Computed Binder Variants Against a Universal Stress Protein from Burkholderiales

The target was a universal stress protein from Burkholderiales, a member of a widespread family of small proteins associated with survival under stress. The binder was a minibinder of 94 residues. Structures and binding outcomes alike were computed here, and none was measured.

Target sequence: MYEHLLVPVDGSELSNKAIEHSIGLAKMLGASITGFTAEPPLPVLVVEQAAVAYDVATFQEHEKRCEAHAREILEAFAARAKEAGVHFDGQFMITDNVQQGIVDTARKQGCDLIVMATHGRHGLDALIHGSLAKSVLAHSQVPLLILH

Starting binder sequence: MYEILIRVEADDEESVKRKAAGAFYKVMKYLVERLLPEGRDIKLVGPPEANIYVEGGRYVLELIVRMRVEDERIEEILREVERRLRNVRIRILR

The predicted pose of the binder on its target:
């Protein structure tokens, strides 16, 4: 039986749907939630034969911005979980591979279900979110619940 | 002085650039975590060099970043980077 849900979120309206449904599910199951958000690494700009990379100071500033943005998202989730009496822990990662971040976090946190939302009304973005969900399904050892 | 060589491959140019950014980020994160708590400094030396080309139907990006780190353990730390990150090689410059 499912006891610990991993719920990836990105601060979008679609993500809010996942928040509401996962909290409702967790209440019914008596489960806890790990909320997870991923932030992109700083780009390395490459034009022809030249590149621009960042130094340590720029790296540290990006880490702080990512942490602050992730905290904003996860604290909103945590507040909703608290109102519902659902145990919550927030995790974030800076990664170029969101699917791997989701799978790794579920494993490390002992999650037994991943709950994801996809766009159900706008087909153009469905390929992007469907690709992430498909990739998670292909690499996950835990069940995946897709919300439309 | 040390030269960090990152080589990544992907099916398209945007993907290979993303992979290069991810690889460089992982190198920086590993070095920062090992060196900054001990007060060591990491300085990038000159602009990075990059080369993107197609080989065997796939995009290849080679990124070269040069850095100066004064730490008695630095060669060991950089060898750990090579072991952990398959797409990274380290060269010691005189």
């Amino acid at each position: 039986m499912y006891e610990h849900l991993l719920v990836p979120v990105d601060g979008s309206e679609l993500s809010n749907k996942a928040i509401e449904h996962s909290i409702g599910l967790a209440k019914m199951l008596g489960a806890s939630i790990t909320g997870f958000t991923a932030e992109p690494p700083l780009p390395v700009l490459v034009v022809e034969q030249a590149a621009v990379a960042y130094d340590v100071a720029t790296f540290q500033e990006h880490e702080k911005r990512c942490e602050a943005h992730a905290r904003e998202i996860l604290e909103a989730f945590a507040a909703r979980a608290k109102e519902a009496g659902v145990h919550f822990d927030g995790q974030f990662m800076i990664t170029d591979n969101v699917q791997q971040g989701i799978v790794d976090t579920a494993r490390k946190q002992g999650c037994d279900l991943i709950v994801m939302a996809t766009h159900g009304r706008h087909g153009l973005d469905a390929l992007i979110h469907g690709s992430l969900a498909k990739s998670v399904l292909a690499h996950s050892q835990v069940p995946l619940l897709i919300l439309h | 002085m040390y030269e960090i060589l990152i080589r990544v491959e992907a099916d398209d140019e945007e993907s290979v650039k993303r992979k290069a950014a991810g690889a460089f980020y992982k190198v920086m994160k590993y070095l920062v975590e090992r060196l900054l708590p001990e007060g060591r400094d990491i300085k990038l030396v000159g602009p990075p060099e990059a080369n993107i080309y197609v080989e065997g139907g796939r995009y290849v990006l080679e990124l070269i970043v040069r850095m100066r780190v004064e730490d008695e353990r630095i060669e060991e730390i950089l060898r750990e980077v090579e072991r952990r990150l398959r797409n990274v090689r380290i060269r010691i410059l005189r």

The target site was largely apolar. One side was a helix presenting Val56, Phe59, Gln60 and Glu63. Beside it lay a proline-rich loop, Pro41 to Val44, then strand residues Val46, Ala50 and Ala51, and a loop running from Ala53 to Asp55. Ile94, Thr95 and Asp96 formed a further edge. Two acidic side chains, Glu63 and Asp96, offered places for positive charge.

The starting binder covered this site mainly with its first helix. Binder Ala21, Phe24, Tyr25, Met28 and Val32 lay against the target's prolines, Val44, Tyr54, Val56 and Phe59, while binder Lys29 formed a salt bridge with target Glu63. Binder strands added Ile42, Ala50, Ile52 and Leu63, which met target Val56, Val46 and Val44. This design was the first reference. Each variant below was built on the reference of the moment, which changed only when a variant was predicted to surpass it.

1. The first variant combined alanine 21 to valine with leucine 63 to isoleucine. Ala21, on the binder's first helix, rested against target Pro43, and Leu63, on its fourth strand, lay against target Val44. The predicted change in binding was a large decrease, and the reference was kept. The variant could not be placed with confidence, so no new contacts could be read. One possible reason is that valine's extra bulk crowded the helix against the proline, but the two substitutions were not separated.

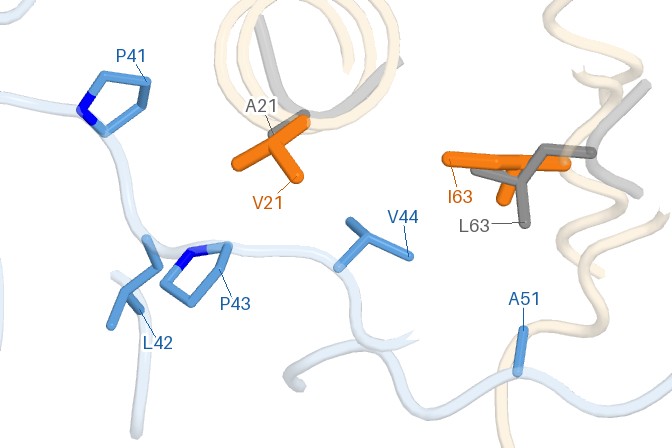
Alanine 21 to valine and leucine 63 to isoleucine, laid onto the earlier design's pose, with the old side chains in gray, the new ones in orange and target residues including Pro43 and Val44 in blue. In every panel, a dashed line is a polar contact in that particular model; the text goes by what most predictions agree on, which may be fewer bonds.

2. Here arginine 18 to valine was paired with leucine 36 to lysine, both on the first helix. Arg18 made slight contact with target Asp96, and Leu36 made slight contact with target Val56 and Gln60. Following these substitutions, the binder was predicted to bind the target far less tightly than the reference, which was retained. No reliable pose emerged. Lysine 36 probably placed a charge beside apolar Val56, though the share of each substitution remained unknown.

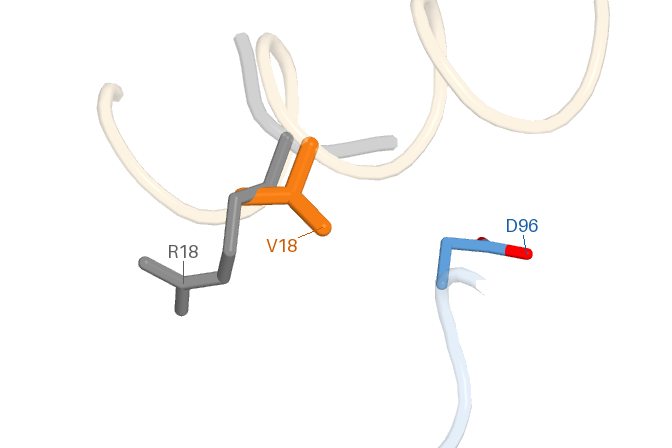
Arginine 18 to valine, shown with target Asp96.

3. This variant carried alanine 21 to leucine on the first helix and alanine 50 to valine on the third strand. In the reference, Ala21 lay against target Pro43 and Ala50 against target Val46. Predicted binding after the two substitutions was much weaker, and neither was carried forward. The modelled complex was too uncertain to show new contacts. Both replacements were larger than alanine, so crowding at one or both positions is a plausible inference.

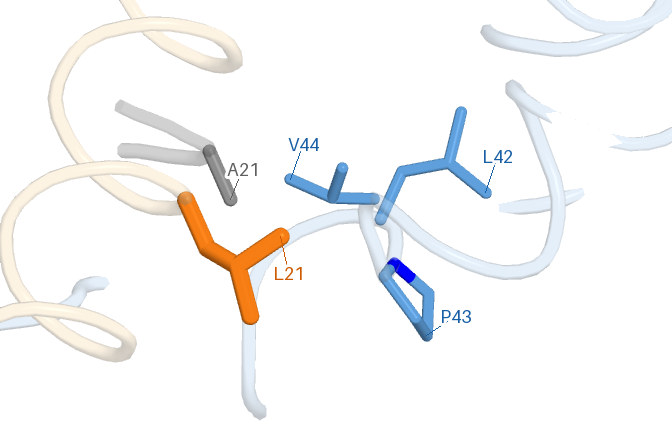
Alanine 21 to leucine, shown with target Leu42, Pro43 and Val44.

4. Three substitutions were made together: arginine 18 to lysine, methionine 28 to histidine and isoleucine 42 to alanine. Arg18 only grazed target Asp96. Met28, on the first helix, covered target Tyr54, Val56 and Phe59, while Ile42, on the second strand, lay against target Val56. The computed call was worse, and the reference stood. The pose was again unreliable. Histidine is more polar than methionine and alanine is smaller than isoleucine, so reduced apolar cover over Val56 may have contributed.

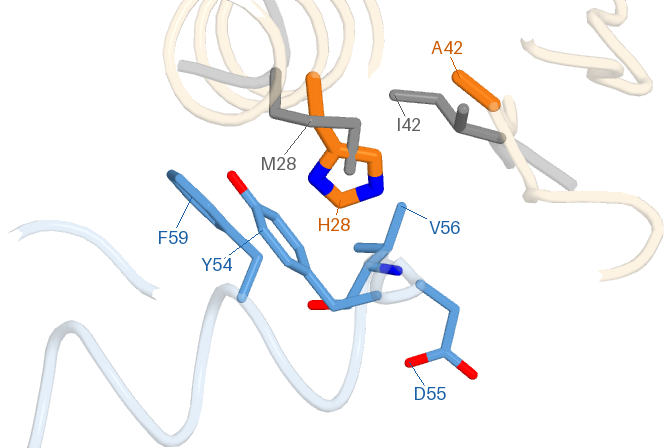
Methionine 28 to histidine and isoleucine 42 to alanine, laid onto the earlier design's pose, with target Tyr54, Asp55, Val56 and Phe59.

5. A single substitution, proline 47 to glutamate, was made in a binder loop. Pro47 had only a marginal contact with target Ala51. The modelled binding verdict was improved, and this variant became the new reference. Glu47 held no steady contact with the target, so the contacts did not explain the gain. Any benefit may have arisen within the binder itself, but that was not shown.

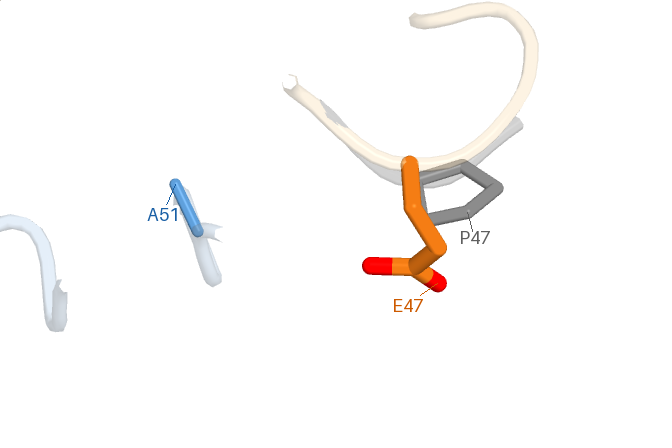
Proline 47 to glutamate, shown with target Ala51.

6. Lysine 17 to tyrosine was tested alone, near the start of the interface on the first helix. In the reference, Lys17 made slight contact with target Val46. The predicted change in binding was essentially none, and lysine was retained. Tyr17 settled against Val46, and binder Leu44 gained contact with target Tyr54, but binder Ile52 lost its own contact with Val46. The aromatic ring probably replaced apolar cover that Ile52 had supplied, leaving little net change.

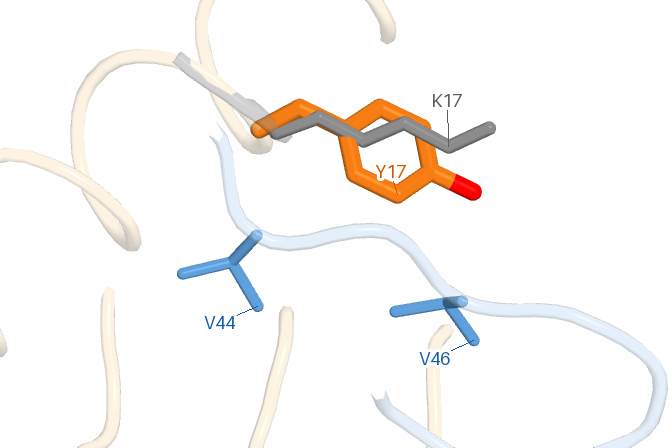
Lysine 17 to tyrosine, shown with target Val44 and Val46.

7. Two first-helix substitutions were combined, lysine 19 to arginine and tyrosine 25 to histidine. Lys19 brushed target Asp96. Tyr25 was more deeply engaged: it lay against target Pro41, Phe59, His62, Glu63 and Ile94, hydrogen-bonded to Glu63, and made a further hydrogen bond to Tyr54 through its own backbone. Following the pair, the binder was predicted to bind the target more tightly, and both substitutions entered the reference. Arg19 still only brushed Asp96. His25 kept both hydrogen bonds and its contacts with Pro41, Phe59 and Ile94, but lost those with His62 and the packing against Glu63. The smaller, polar ring evidently suited the site in the model, although the pair did not show which substitution brought the gain.

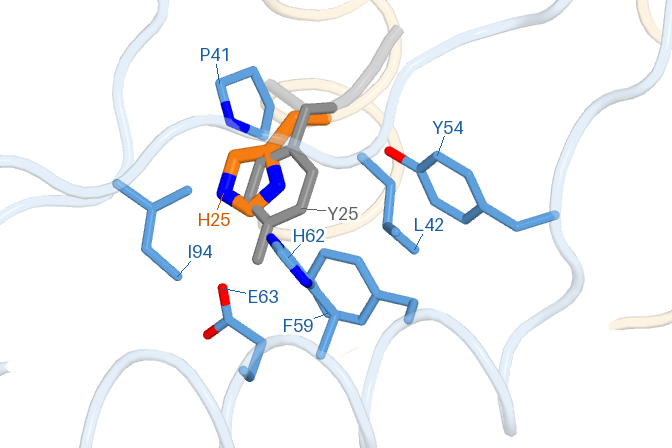
Tyrosine 25 to histidine, shown with target residues including Pro41, Tyr54, Phe59, Glu63 and Ile94.

8. Leucine 36 to methionine, on the first helix, accompanied alanine 50 to methionine, on the third strand. Leu36 lay against target Val56. Ala50 lay against target Val46 and shared a backbone-to-backbone hydrogen bond with target Gln49. Predicted binding was much weaker, and the reference was unchanged. Met36 kept its contact with Val56, whereas Met50 shifted to Val44 and lost both the Val46 contact and the hydrogen bond. Binder Phe24 also lost Val44 and Ala53, and Met28 lost Val56, while Ala21 gained Pro41 and Leu44 gained Tyr54. The long side chain at position 50 probably disturbed the close strand pairing.

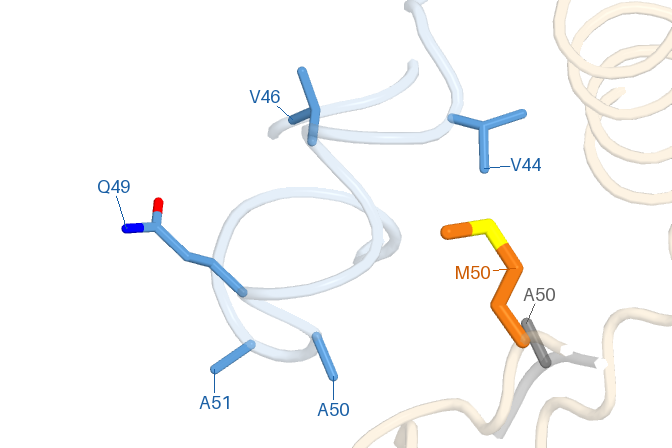
Alanine 50 to methionine, shown with target residues including Val44, Val46 and Gln49.

9. This variant joined valine 32 to lysine, on the first helix, with leucine 44 to isoleucine, on the second strand. Val32 covered target Phe59, and Leu44 lay against target Asp55. The computed call was far worse, and neither substitution was kept. The binder was not placed reliably enough for its contacts to be described. Lysine in place of valine would have set a charged side chain against an aromatic one, a likely cost, but the isoleucine could not be excluded as a contributor.

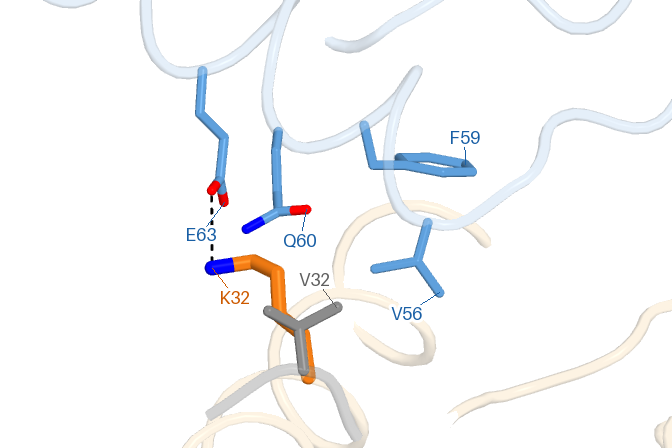
Valine 32 to lysine, shown with target Val56, Phe59, Gln60 and Glu63.

10. Three substitutions were introduced: arginine 18 to glycine and glycine 22 to phenylalanine on the first helix, and tyrosine 59 to alanine on the fourth strand. Arg18 grazed target Asp96, Gly22 grazed target Pro41 and Asp96, and Tyr59 had no steady target contact. The modelled verdict was improved, and all three were carried into the new reference. Phe22 packed against target Thr95 and Asp96, while the neighboring Arg19 gained a salt bridge with Asp96 and a hydrogen bond to it through the arginine backbone. His25 regained packing against Glu63, whereas Met28 lost Tyr54 and Leu36 lost Val56. New aromatic surface and paired opposite charges probably helped, but the three substitutions were not tested apart.

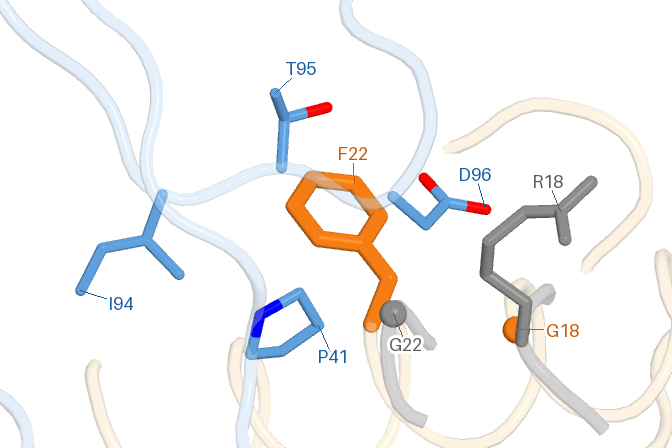
Glycine 22 to phenylalanine and arginine 18 to glycine, shown with target Pro41, Ile94, Thr95 and Asp96.

11. Aspartate 11 to proline, in a loop, was combined with leucine 44 to lysine on the second strand. Asp11 had no steady target contact, and Leu44 made slight contact with target Ala53, Tyr54 and Asp55. The predicted change in binding was negligible, so the reference was retained. Lys44 lay against Ala53 and Tyr54. Nearby, binder Glu47 gained contact with target Val52 and a side-chain hydrogen bond to the backbone of Ala53, and binder Pro48 also reached Ala53, while Val32 lost Val56. Position 44 was probably exposed enough to accept lysine, with local gains and losses roughly balancing.

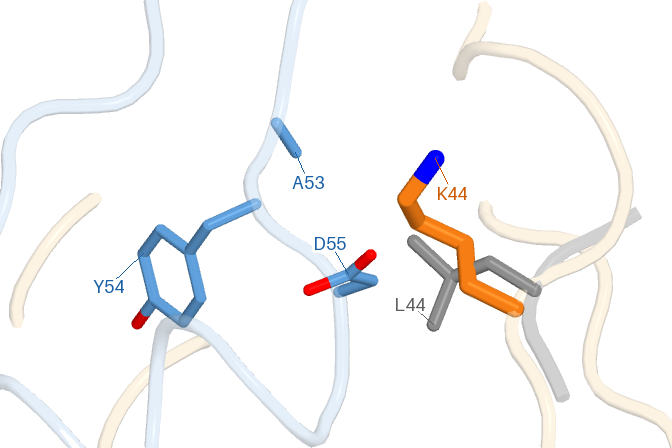
Leucine 44 to lysine, shown with target Ala53, Tyr54 and Asp55.

12. Glycine 18 to threonine, phenylalanine 24 to tyrosine and leucine 61 to glutamine were made together. Gly18 and Phe24 sat on the first helix, the former grazing target Asp96 and the latter covering target Val44, Ala53 and Tyr54. Leu61, on the fourth strand, made slight contact with target Val46. Following these substitutions, the binder was predicted to bind far less tightly, and the reference was kept. Its placement was too uncertain for new contacts to be assigned. Tyrosine and glutamine both added polarity beside apolar target residues, a possible cause that the combination could not isolate.

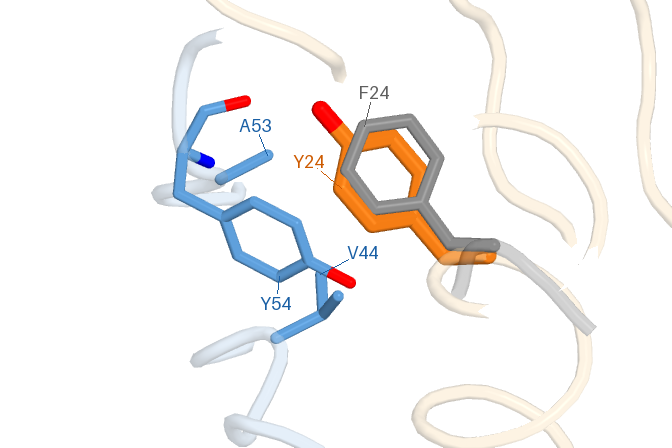
Phenylalanine 24 to tyrosine, laid onto the earlier design's pose, with target Val44, Ala53 and Tyr54.

13. This variant held alanine 20 to isoleucine, on the first helix, and arginine 40 to lysine, in a loop. Neither original residue had a steady contact with the target. Predicted binding was stronger, and both substitutions joined the reference. Ile20 made slight contact with target Val44, and Lys40 made no steady contact. A little added apolar surface near Val44 may have helped, but so small a contact hardly accounted for the result, and the two substitutions were not separated.

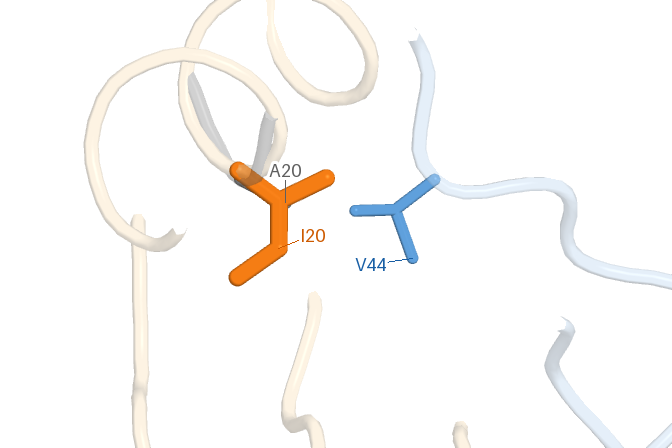
Alanine 20 to isoleucine, shown with target Val44.

14. Phenylalanine 24 to arginine was paired with alanine 50 to glutamate. Phe24, on the first helix, covered target Val44, Ala53 and Tyr54. Ala50, on the third strand, lay against target Val46 and shared a backbone-to-backbone hydrogen bond with Gln49. The computed call was far worse, and both substitutions were dropped. No dependable pose was obtained. Each replacement put a charged side chain where an apolar one had met apolar target surface, which probably carried a cost, though its division between the two was unknown.

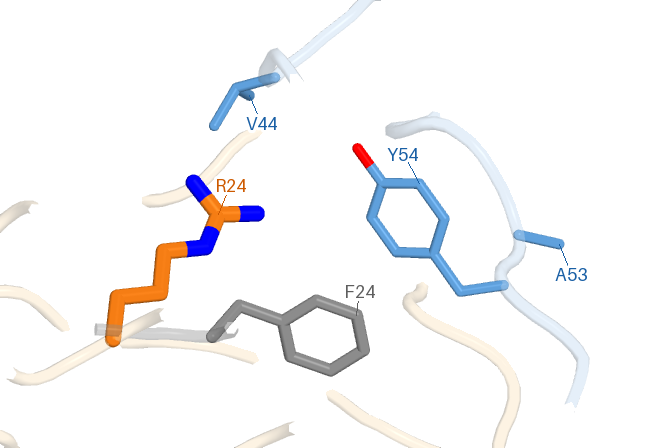
Phenylalanine 24 to arginine, shown with target Val44, Ala53 and Tyr54.

15. Glutamate 47 to aspartate was a single substitution in the binder loop, where Glu47 made slight contact with target Ala51. The modelled verdict was steady, and glutamate stayed in the reference. Asp47 kept the same slight contact. The two side chains share a negative charge and differ modestly in length, which probably mattered little at so lightly engaged a position.

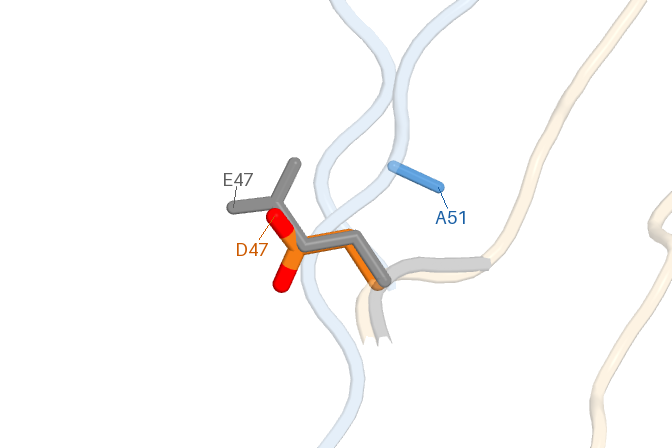
Glutamate 47 to aspartate, shown with target Ala51.

16. Histidine 25 to tyrosine was made alone on the first helix. His25 lay against target Pro41, Phe59, Glu63 and Ile94, hydrogen-bonded to Glu63, and made a second hydrogen bond to Tyr54 through its own backbone. The predicted change in binding was a decrease, so histidine remained. Tyr25 reproduced every one of these contacts, and the contacts therefore did not explain the loss. The tyrosine's greater size may have imposed a strain that a list of contacts does not capture.

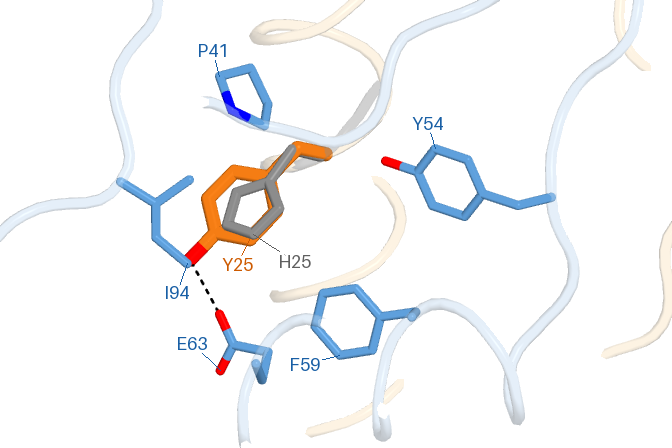
Histidine 25 to tyrosine, shown with target Pro41, Tyr54, Phe59, Glu63 and Ile94.

17. Methionine 28 to isoleucine, on the first helix, was combined with leucine 44 to arginine, on the second strand. Met28 covered target Asp55, Val56 and Phe59, and Leu44 made slight contact with target Ala53, Tyr54 and Asp55. Following the pair, the binder was predicted to bind far less tightly, and the reference stood. New contacts could not be read with confidence. Isoleucine is apolar like methionine but shorter and branched, so it may have filled the space beside Val56 and Phe59 less well; arginine 44 could also have contributed.

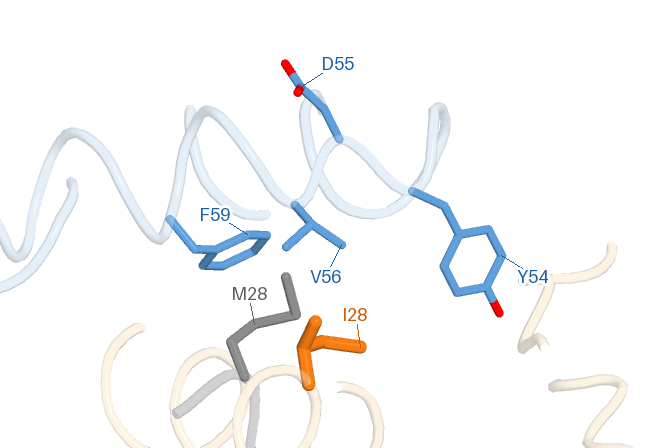
Methionine 28 to isoleucine, shown with target Tyr54, Asp55, Val56 and Phe59.

18. Arginine 19 to glutamate was tested alone on the first helix. Arg19 formed a salt bridge with target Asp96 and a hydrogen bond to it through the arginine backbone. Predicted binding was much weaker, and arginine was retained. Glu19 held no steady contact, and two neighbors also lost ground, Ala21 from target Pro41 and Phe22 from Asp96. Reversing the charge probably replaced attraction to Asp96 with repulsion.

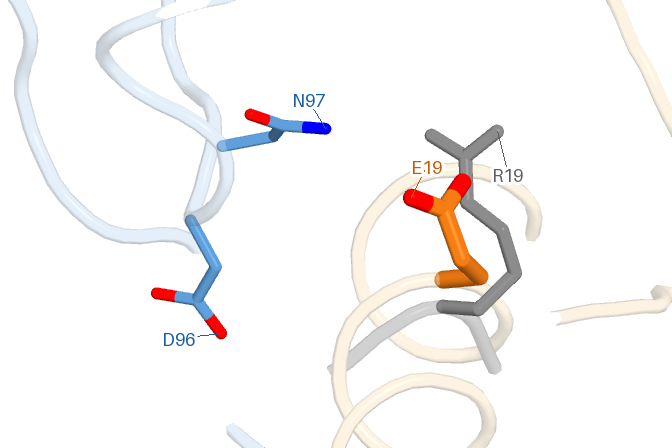
Arginine 19 to glutamate, shown with target Asp96 and Asn97.

The overall best design was the thirteenth variant, which was predicted to bind far better than the starting binder. It carried glycine 18, arginine 19, isoleucine 20, phenylalanine 22, histidine 25, lysine 40, glutamate 47 and alanine 59.

Final binder sequence: MYEILIRVEADDEESVKGRIAFAFHKVMKYLVERLLPEGKDIKLVGEPEANIYVEGGRAVLELIVRMRVEDERIEEILREVERRLRNVRIRILR

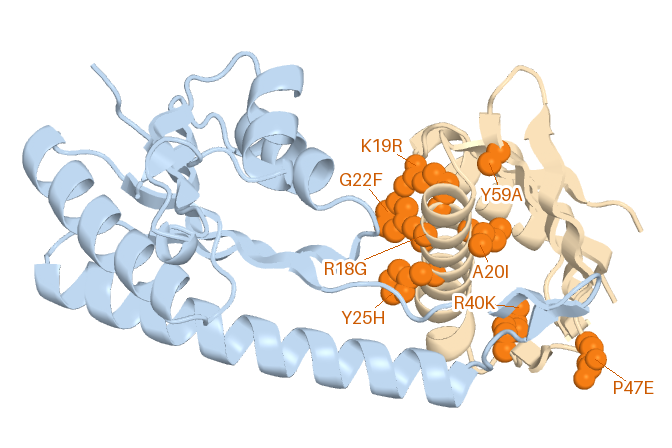
The whole final complex, with the target in pale blue, the binder in pale orange and the side chains that differ from the start shown as orange spheres.

What this target wants from a binder, as far as the predictions go, is a closely fitted helix with apolar side chains along its center and positive charge near the acidic residues. Binder Phe24, Met28 and Val32 covered target Val44, Tyr54, Val56 and Phe59 between them. The predictions favored keeping these side chains apolar and well fitted: tyrosine or arginine at 24, histidine or isoleucine at 28 and lysine at 32 all appeared in losing variants, though always with other substitutions.

Near target Asp96, the clearest preference was for arginine at binder position 19, since glutamate there was costly on its own. Phenylalanine 22 added contact with Thr95 and Asp96, but its benefit was never isolated. At position 25, beside Glu63, histidine was favored over tyrosine in a direct comparison. Binder Lys29 kept its salt bridge with Glu63 throughout and was never varied; binder Glu33 lay close to the same acid, a like-charge pairing that was also left untested.

Small side chains seemed to suit the tightest positions. Valine and leucine at 21, and valine, methionine and glutamate at 50, all belonged to strongly losing variants. Alanine was therefore the safer choice at both, with the doubt that each replacement had a partner.

The margins were more forgiving. Position 17 accepted lysine or tyrosine, and position 47 accepted glutamate or aspartate, with glutamate favored over proline. Lysine at 44 was tolerated alongside another substitution, whereas isoleucine and arginine there appeared only in losing pairs. Overall, the predictions favored avoiding negative charge facing Asp96, charged side chains against the apolar center, and added bulk at positions 21 and 50.